# Substitutions in an antibody Fv against a plasmid stabilization protein

Target, a plasmid stabilization protein from Pseudomonadota: MKLSYEFNPIAEIELEQAVEYYESLLPGKGQELLDVAEEAIDFICTHPEASECRRGNIRSKVLLPAHRWHYTIHYRIKGEMILILAFAHQKQQPYYWLSRQ

Starting Fv: VH: DVQLQESGPSLVKPSQTLSLTCSVTGDSIALNSWSWIRKFPGNRLEYMGYVAFDEVTGYNPSLKSRISITRDTSKNQYYLDLNSVTTEDTATYYCANSDGEYWGQGTLVTVSA VL: DIVLTQSPATLSVTPGNSVSLSCRASQSVDKYLHWYQQKSHESPRLLIKYASERASGIPSRFRGRGRGTRFRLSINSVETEDFGMYFCQQVYGHNLTFGGGTKLEIK

Predicted complex (target, then binder):
Amino acid sequence: MKLSYEFNPIAEIELEQAVEYYESLLPGKGQELLDVAEEAIDFICTHPEASECRRGNIRSKVLLPAHRWHYTIHYRIKGEMILILAFAHQKQQPYYWLSRQ
Amino acid sequence: DVQLQESGPSLVKPSQTLSLTCSVTGDSIALNSWSWIRKFPGNRLEYMGYVAFDEVTGYNPSLKSRISITRDTSKNQYYLDLNSVTTEDTATYYCANSDGEYWGQGTLVTVSA
Amino acid sequence: DIVLTQSPATLSVTPGNSVSLSCRASQSVDKYLHWYQQKSHESPRLLIKYASERASGIPSRFRGRGRGTRFRLSINSVETEDFGMYFCQQVYGHNLTFGGGTKLEIK
């Protein structure tokens, strides 16, 4: 069974900005990133406890393949729902999203 | 039609830096991820590292202290620098996009006194 | 690091017969595994990407399958141009390691 999910508003903006960045460089590249992100979210919703907990109840899923996409989805399980806290680029300060709910 | 061509010295002395260039035609290097791979005598392939679309690099841990991969989008080239070479770095060096679709023809580099 | 173990090291086959080459990963790489052919004095040639997708221009006699830690490359009705080295590569992580290779040779 597949859980539903919800974005923290800032995390949604982060994804939108990343998609826009790649799309501005090459038409279709932003859609490619969006497809990879949706695949990762689908994995999270299907296997919510498969990703490792790093801090408390927060889990992290790296986009694949890791050499091509340098983003991590940070999320937590809230009841039967996934709350996506961040769509974080590898070069961002670690845990900059930690206060989000 | 994308083409890759390695260039650089074929002979390097021990302790020196091996510097190679990959020239790319038919595509912009800014829009892909680019790798260096080497083949040792005995048909063993070793992945060396990449420089990605967003300029993030990833390196083989065994080379991490000696390797640098950089790019110059204005010249449509990317580069390998391997410091402090020994005779064990003698290999054929390939440039390739990281998805493995396009490869250069390879360049043999011999490290010898 | 993710270690890829290919077997057998050498596989002798008569043209027309079918073969299967094995690649085993030390940890799961999901579908993120590529197969290459390399003939003497040539660059590697991508055959299969993401475990099962044939690359452009690759004949249908080449088929990949697997997921996780166990992968196979099948060649139905081997042709004389198929002899050479075959490598798997995982593209899951940041260090995109290769297997040790299988030499396919004429029996």
């Amino acid at each position: 069974m597949k859980l539903s999910y919800e974005f923290n508003p800032i995390a949604e903006i982060e994804l939108e900005q990343a998609v826009e960045y790649y799309e501005s460089l090459l038409p279709g590249k932003g859609q490619e990133l969006l497809d990879v992100a949706e695949e990762a979210i689908d994995f999270i919703c299907t296997h919510p406890e498969a990703s490792e907990c790093r801090r408390g109840n927060i889990r992290s899923k790296v986009l694949l393949p890791a050499h091509r996409w340098h983003y991590t989805i940070h999320y937590r399980i809230k009841g039967e729902m996934i709350l996506i806290l961040a769509f974080a680029h590898q070069k961002q300060q670690p845990y900059y999203w930690l206060s989000r709910q | 039609d994308v083409q890759l061509q390695e260039s650089g010295p074929s002979l390097v002395k021990p302790s020196q830096t091996l510097s190679l260039t990959c020239s790319v035609t038919g595509d912009s290097i800014a829009l892909n991820s680019w790798s260096w791979i080497r083949k040792f005598p005995g048909n063993r392939l070793e992945y060396m590292g990449y420089v990605a679309f967003d300029e993030v690099t990833g390196y083989n841990p065994s080379l991490k202290s000696r390797i640098s991969i950089t790019r110059d989008t204005s010249k449509n080239q990317y580069y390998l620098d391997l410091n402090s070479v020994t005779t064990e770095d003698t290999a054929t060096y390939y440039c390739a996009n990281s998805d493995g679709e396009y490869w250069g023809q390879g360049t043999l580099v011999t490290v010898s006194a | 690091d993710i270690v890829l173990t290919q077997s057998p090291a050498t596989l002798s086959v008569t043209p027309g017969n079918s073969v299967s080459l094995s690649c085993r990963a030390s940890q799961s790489v999901d579908k993120y595994l590529h197969w290459y052919q390399q003939k003497s004095h040539e660059s590697p040639r991508l055959l299969i990407k993401y475990a099962s997708e044939r690359a452009s221009g690759i004949p249908s006699r080449f088929r990949g399958r697997g997921r996780g830690t166990r992968f196979r490359l099948s060649i139905n009705s081997v042709e004389t141009e198929d002899f050479g080295m075959y490598f798997c590569q995982q593209v899951y992580g940041h260090n995109l390691t290769f297997g040790g290779g299988t030499k396919l040779e004429i029996k």

The site centered on a target loop containing Leu64, Pro65, Ala66, His67, Arg68 and His70. It also included His89, Gln90, Lys91 and the helical residues Tyr21, Tyr22, Leu25 and Lys29.

Antibody residues are marked HC (heavy chain) or LC (light chain) and numbered sequentially along each chain; unmarked residues belong to the target. Each step was compared with the template, the best design up to that point. All structures and effects come from a prediction model, and real binding may differ.

## Step 1: LC Gly93Tyr and LC Leu96Val

The predicted effect was strongly negative. In the template's CDR-L3, LC Gly93 grazed Ala66 and His67, while LC Leu96 rested against His67. The variant could not be placed reliably, so crowding by tyrosine and the shorter reach of valine remained only possibilities.

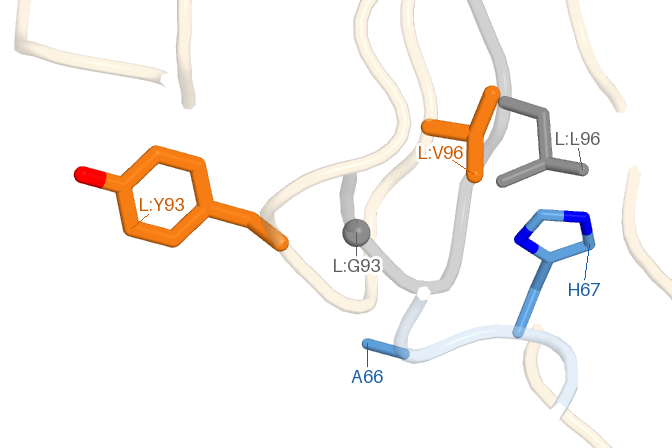
LC Gly93Tyr and LC Leu96Val near Ala66 and His67, with old side chains gray, new ones orange and target residues blue. The close-ups each come from a single predicted structure, whose polar contacts are dashed; a bond that most other predictions lack is treated as absent in the text.

## Step 2: HC Asp54Ile and LC Tyr92Leu

This pair was expected to hurt badly. HC Asp54, in CDR-H2, had hydrogen-bonded to His70 and His89, which an isoleucine side chain cannot do. LC Tyr92 had lain against Leu64. No dependable pose emerged to show which change mattered.

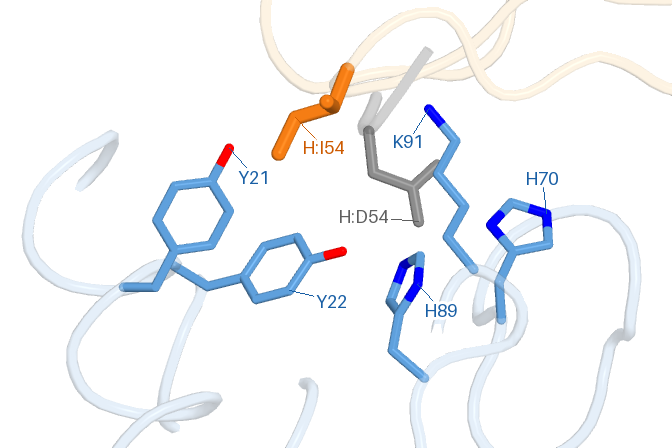
HC Asp54Ile, overlaid on the template's pose, with Tyr21, Tyr22, His70, His89 and Lys91.

## Step 3: LC Asp30Glu and LC Tyr92Ile

Predicted affinity was higher, and this became the template. LC Ile92 kept both the Leu64 contact, a natural one for a hydrophobic side chain, and the backbone hydrogen bond with Ala66. In CDR-L1, the longer LC Glu30 just reached Leu64. LC Gly93 gained a backbone bond with His67, suggesting a closer fit between the loops.

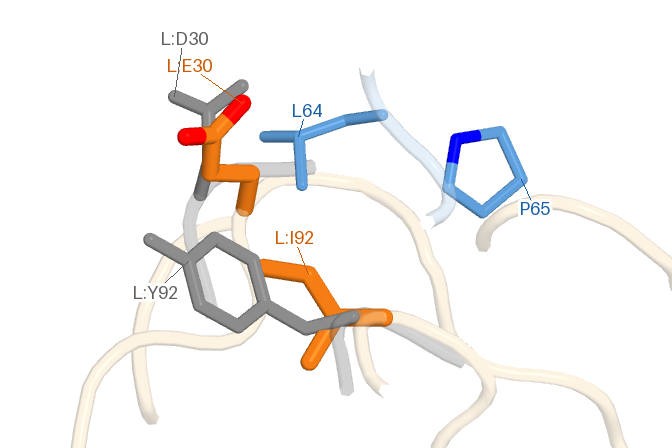
LC Tyr92Ile and LC Asp30Glu beside Leu64 and Pro65.

## Step 4: HC Val56Thr and LC Tyr32Ala

The variant was expected to be a much weaker binder, and its pose was uncertain. HC Val56 had packed against His70, Gln90 and Lys91, and LC Tyr32 against Leu64 and Pro65. Threonine adds polarity and alanine removes the ring, so either could have cost nonpolar contact.

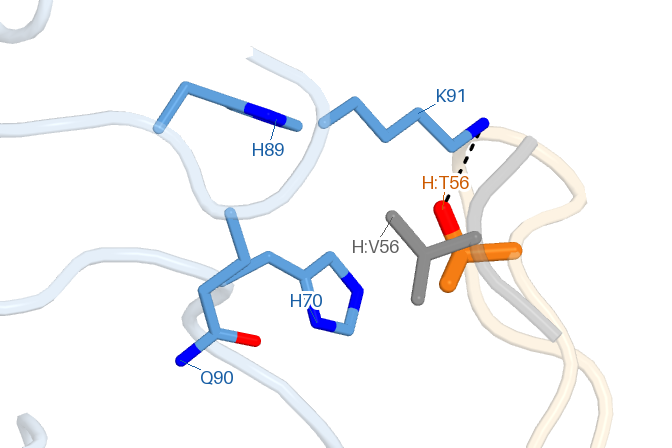
HC Val56Thr among His70, His89, Gln90 and Lys91.

## Step 5: HC Val56Asn and LC Ile92Val

These substitutions were computed to be highly unfavorable. Again no reliable pose resulted from a pair that made HC Val56 polar, hinting that its patch prefers a nonpolar partner. However, shortening LC Ile92 beside Leu64 could also have contributed.

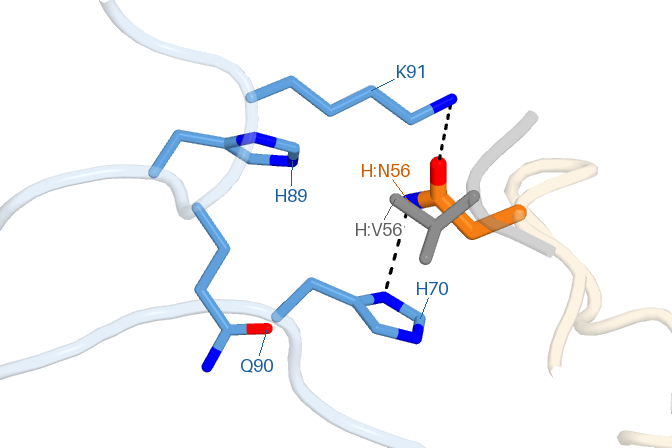
HC Val56Asn with His70, His89, Gln90 and Lys91.

## Step 6: HC Phe53Ile and LC His94Gln

Predicted affinity rose sharply, making this the template. LC His94 had simply leaned on Ala66; glutamine's flexible amide added hydrogen bonds to the Ala66 backbone and Gln90. HC Ile53 only skimmed the helix where phenylalanine had packed against Tyr22 and Leu25.

Elsewhere, HC Tyr50 bonded to His70, LC Tyr50 to Arg68, and the LC Gly93 backbone further to His67. This richer polar network plausibly explained the gain, though neither substitution was tested alone.

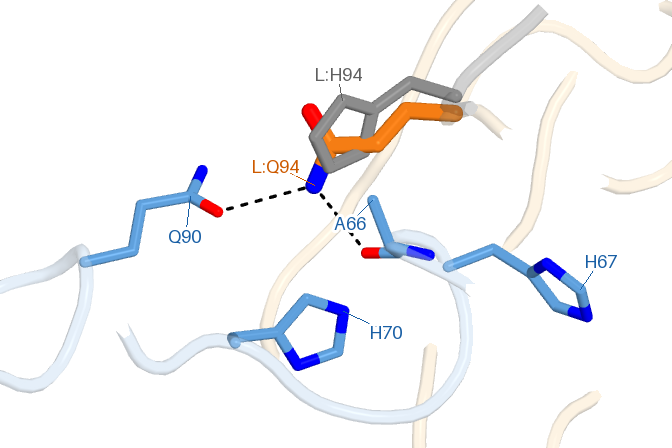
LC His94Gln with Ala66, His67, His70 and Gln90.

## Step 7: HC Ser98Thr and LC Gly93Thr

The pair was expected to help and was carried into the template. In CDR-H3, threonine's extra methyl group turned a glancing contact with His67 into packing. That may have outweighed the loss of hydrogen bonds from LC Gly93 to His67 and from LC Gln94 to Ala66.

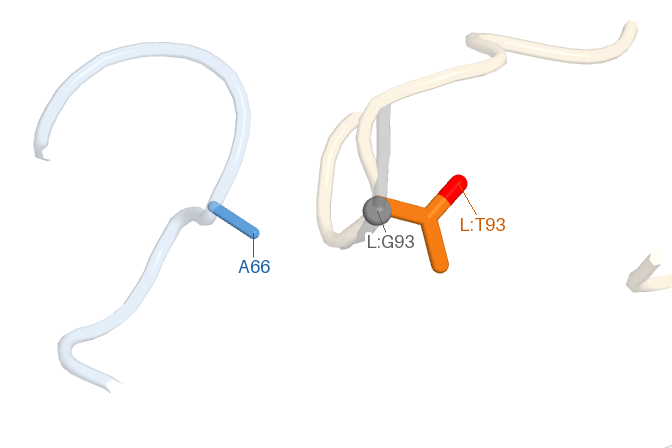
LC Gly93Thr next to Ala66.

## Step 8: HC Asp99Glu and LC Gln94Asn

The predicted effect was negative. HC Glu99 preserved the salt bridge to Arg68. LC Asn94 lost the Ala66 packing and the Gln90 hydrogen bond, probably because its amide has less reach. The bond from HC Tyr50 to His70 also disappeared.

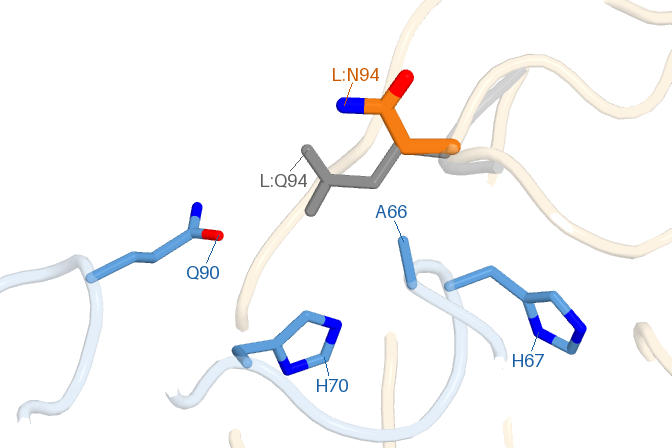
LC Gln94Asn near Ala66, His67, His70 and Gln90.

## Step 9: HC Ile53Phe and HC Thr98Ser

Restoring these starting residues lowered predicted affinity greatly. HC Phe53 packed against Tyr22, Leu25 and Lys29, but HC Ser98 loosened its hold on His67, and LC Tyr50 lost its bond to Arg68. Extra contact with the helix apparently could not compensate at the loop.

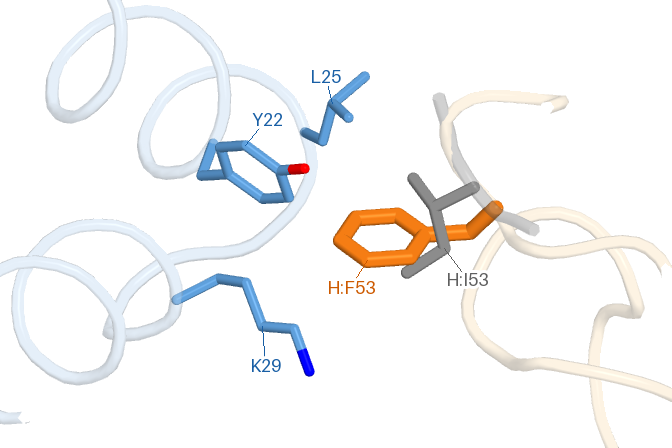
HC Ile53Phe facing Tyr22, Leu25 and Lys29.

## Step 10: LC Val91Ile and LC Leu96Gln

A far weaker binder was predicted. LC Ile91 kept the backbone hydrogen bond to His67 and added packing, while LC Gln96 still lay against that residue, as leucine had. The contacts did not explain the drop.

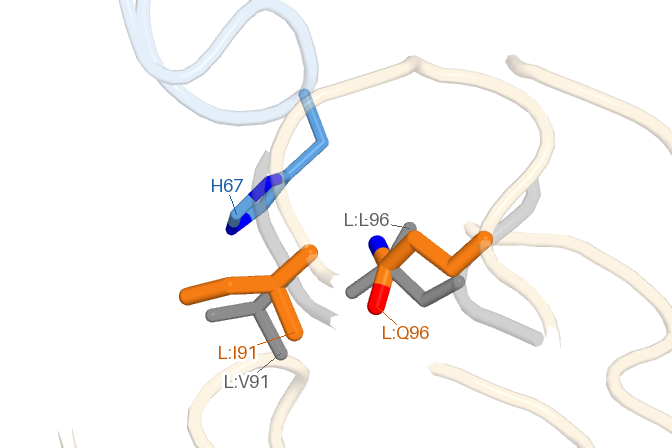
LC Val91Ile and LC Leu96Gln around His67.

## Step 11: LC Val91Asp and LC Thr93Ala

This combination was computed to be unfavorable. LC Asp91 packed against His67 and hydrogen-bonded to it, replacing valine's backbone bond. LC Ala93, like threonine, only brushed the loop. The cost may have come from partly burying a charge, or from losing the bond between HC Tyr50 and His70.

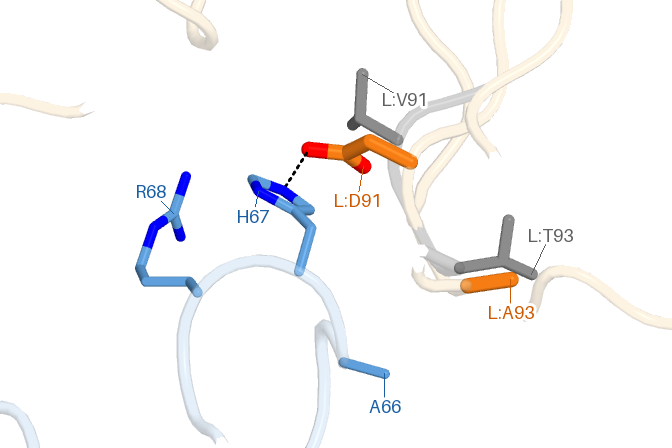
LC Val91Asp and LC Thr93Ala with Ala66, His67 and Arg68.

## Step 12: LC Ile92Phe and LC Gln94Thr

These changes were expected to hurt considerably. LC Phe92 retained isoleucine's contacts with Leu64 and Ala66. LC Thr94 stayed against Ala66 but lost the Gln90 bond, again suggesting a need for length. HC Tyr50 no longer bonded to His70.

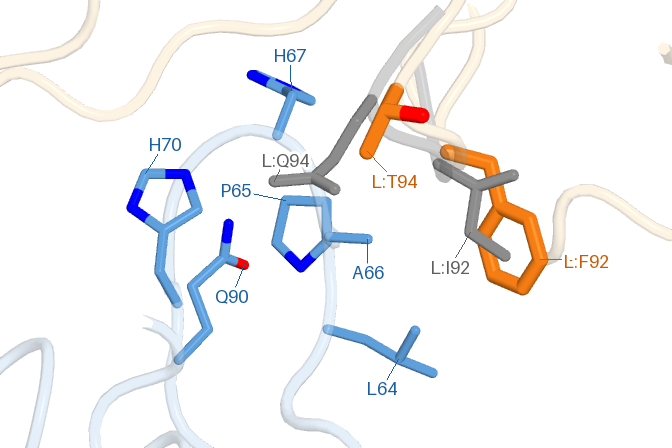
LC Ile92Phe and LC Gln94Thr with Leu64, Pro65, Ala66, His67, His70 and Gln90.

## Step 13: HC Tyr50Leu and HC Glu55Tyr

Predicted affinity was lower. Lacking a ring and hydroxyl, HC Leu50 gave up the His70 bond and most contact with His67. HC Tyr55 remained at the fringe of Lys91. New bonds from LC Thr93 and LC Gln94 to the loop's backbone seemed insufficient compensation.

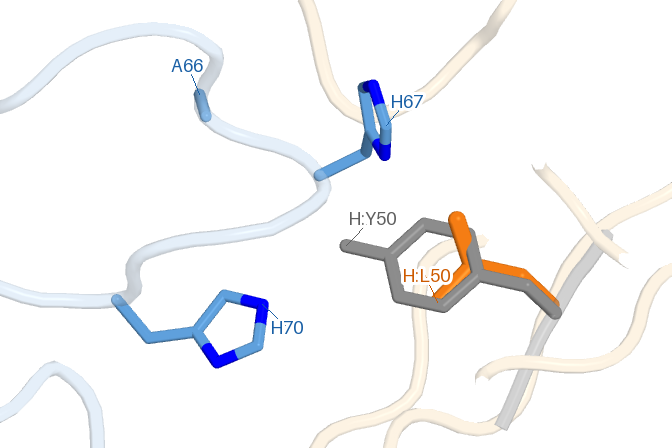
HC Tyr50Leu near Ala66, His67 and His70.

## Step 14: HC Ala52Ile and LC Thr93Arg

The computed effect was very unfavorable. LC Arg93 stayed peripheral, while HC Ile52 pressed against His70, which alanine had only grazed. HC Asp54 lost its His70 contact and switched a hydrogen bond from Tyr22 to Tyr21. The added bulk may have displaced this aspartate, despite new packing by HC Tyr50 and HC Ile53.

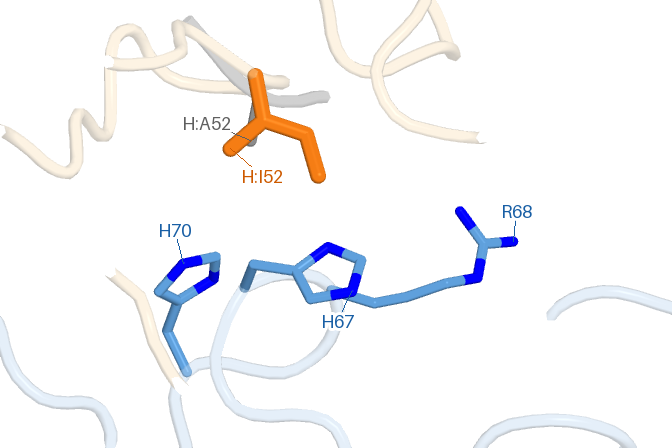
HC Ala52Ile with His67, Arg68 and His70.

## Step 15: LC Ile92Tyr and LC Thr93Gly

Returning to these starting residues had a large negative predicted effect. Their own contacts were unchanged, and LC Gln94 regained its bond to Ala66. However, His70 lost the HC Tyr50 bond and the HC Asp54 packing, suggesting that CDR-L3 influenced how the heavy chain sat.

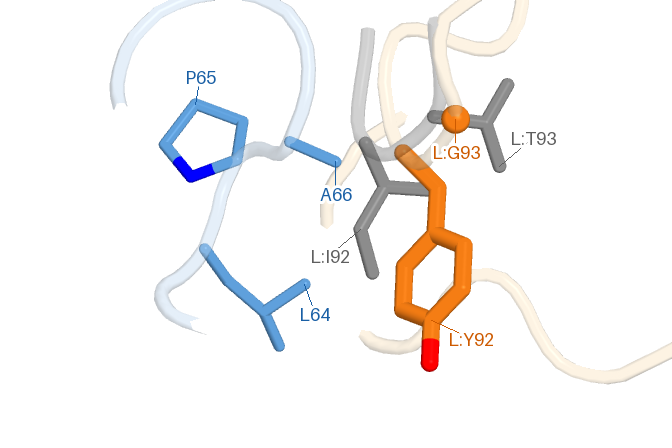
LC Ile92Tyr and LC Thr93Gly beside Leu64, Pro65 and Ala66.

## Step 16: LC Ile92Trp and LC Leu96Lys

This variant was expected to bind much more weakly. LC Trp92 still touched Leu64 but lost the backbone bond with Ala66, perhaps through its bulk. LC Lys96 kept leucine's contact with His67 while bringing a possibly costly charge beside it.

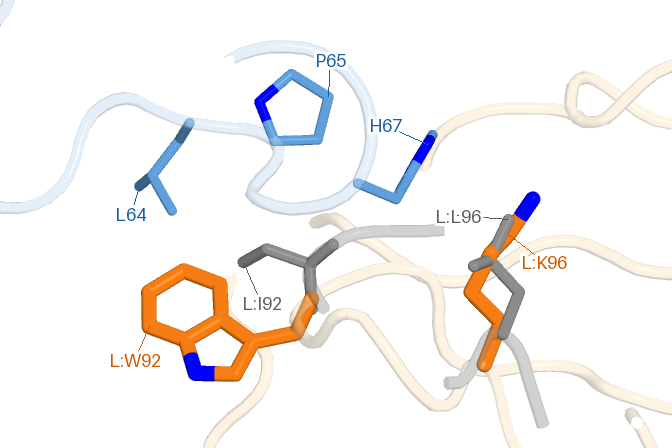
LC Ile92Trp and LC Leu96Lys with Leu64, Pro65 and His67.

## What the predictions favor

The best design came from step 7. It carried HC Phe53Ile, HC Ser98Thr, LC Asp30Glu, LC Tyr92Ile, LC Gly93Thr and LC His94Gln, with a confidently modelled interface and far higher predicted affinity than the start.

Final Fv: VH: DVQLQESGPSLVKPSQTLSLTCSVTGDSIALNSWSWIRKFPGNRLEYMGYVAIDEVTGYNPSLKSRISITRDTSKNQYYLDLNSVTTEDTATYYCANTDGEYWGQGTLVTVSA VL: DIVLTQSPATLSVTPGNSVSLSCRASQSVEKYLHWYQQKSHESPRLLIKYASERASGIPSRFRGRGRGTRFRLSINSVETEDFGMYFCQQVITQNLTFGGGTKLEIK

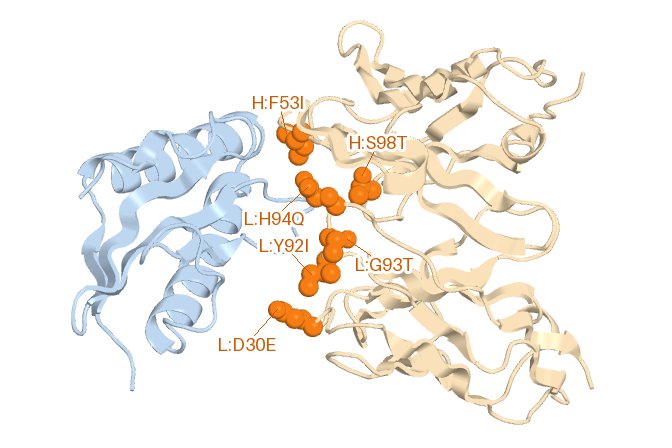
The final complex, with the target pale blue, the Fv pale orange and side chains differing from the start as orange spheres.

The predictions favored a close grip on the loop from Leu64 to His70. Leu64 and Pro65 suited the hydrophobic surfaces of LC Tyr32 and LC Ile92. His67 suited uncharged neighbors: HC Tyr50, HC Thr98, LC Val91 and LC Leu96. Nonpolar HC Val56 covered His70 and Lys91.

The favored polar partners were HC Asp54 for Tyr22, His70 and His89, HC Tyr50 for His70, HC Asp99 and LC Tyr50 for Arg68, and the long amide of LC Gln94 for Gln90.

Because substitutions came in pairs, individual preferences remained inferences. The predictions argued against rings at LC 92 or HC 53, bulk at HC 52 or LC 93, shorter side chains at LC 94, and polar replacements at HC 56, LC 91 or LC 96.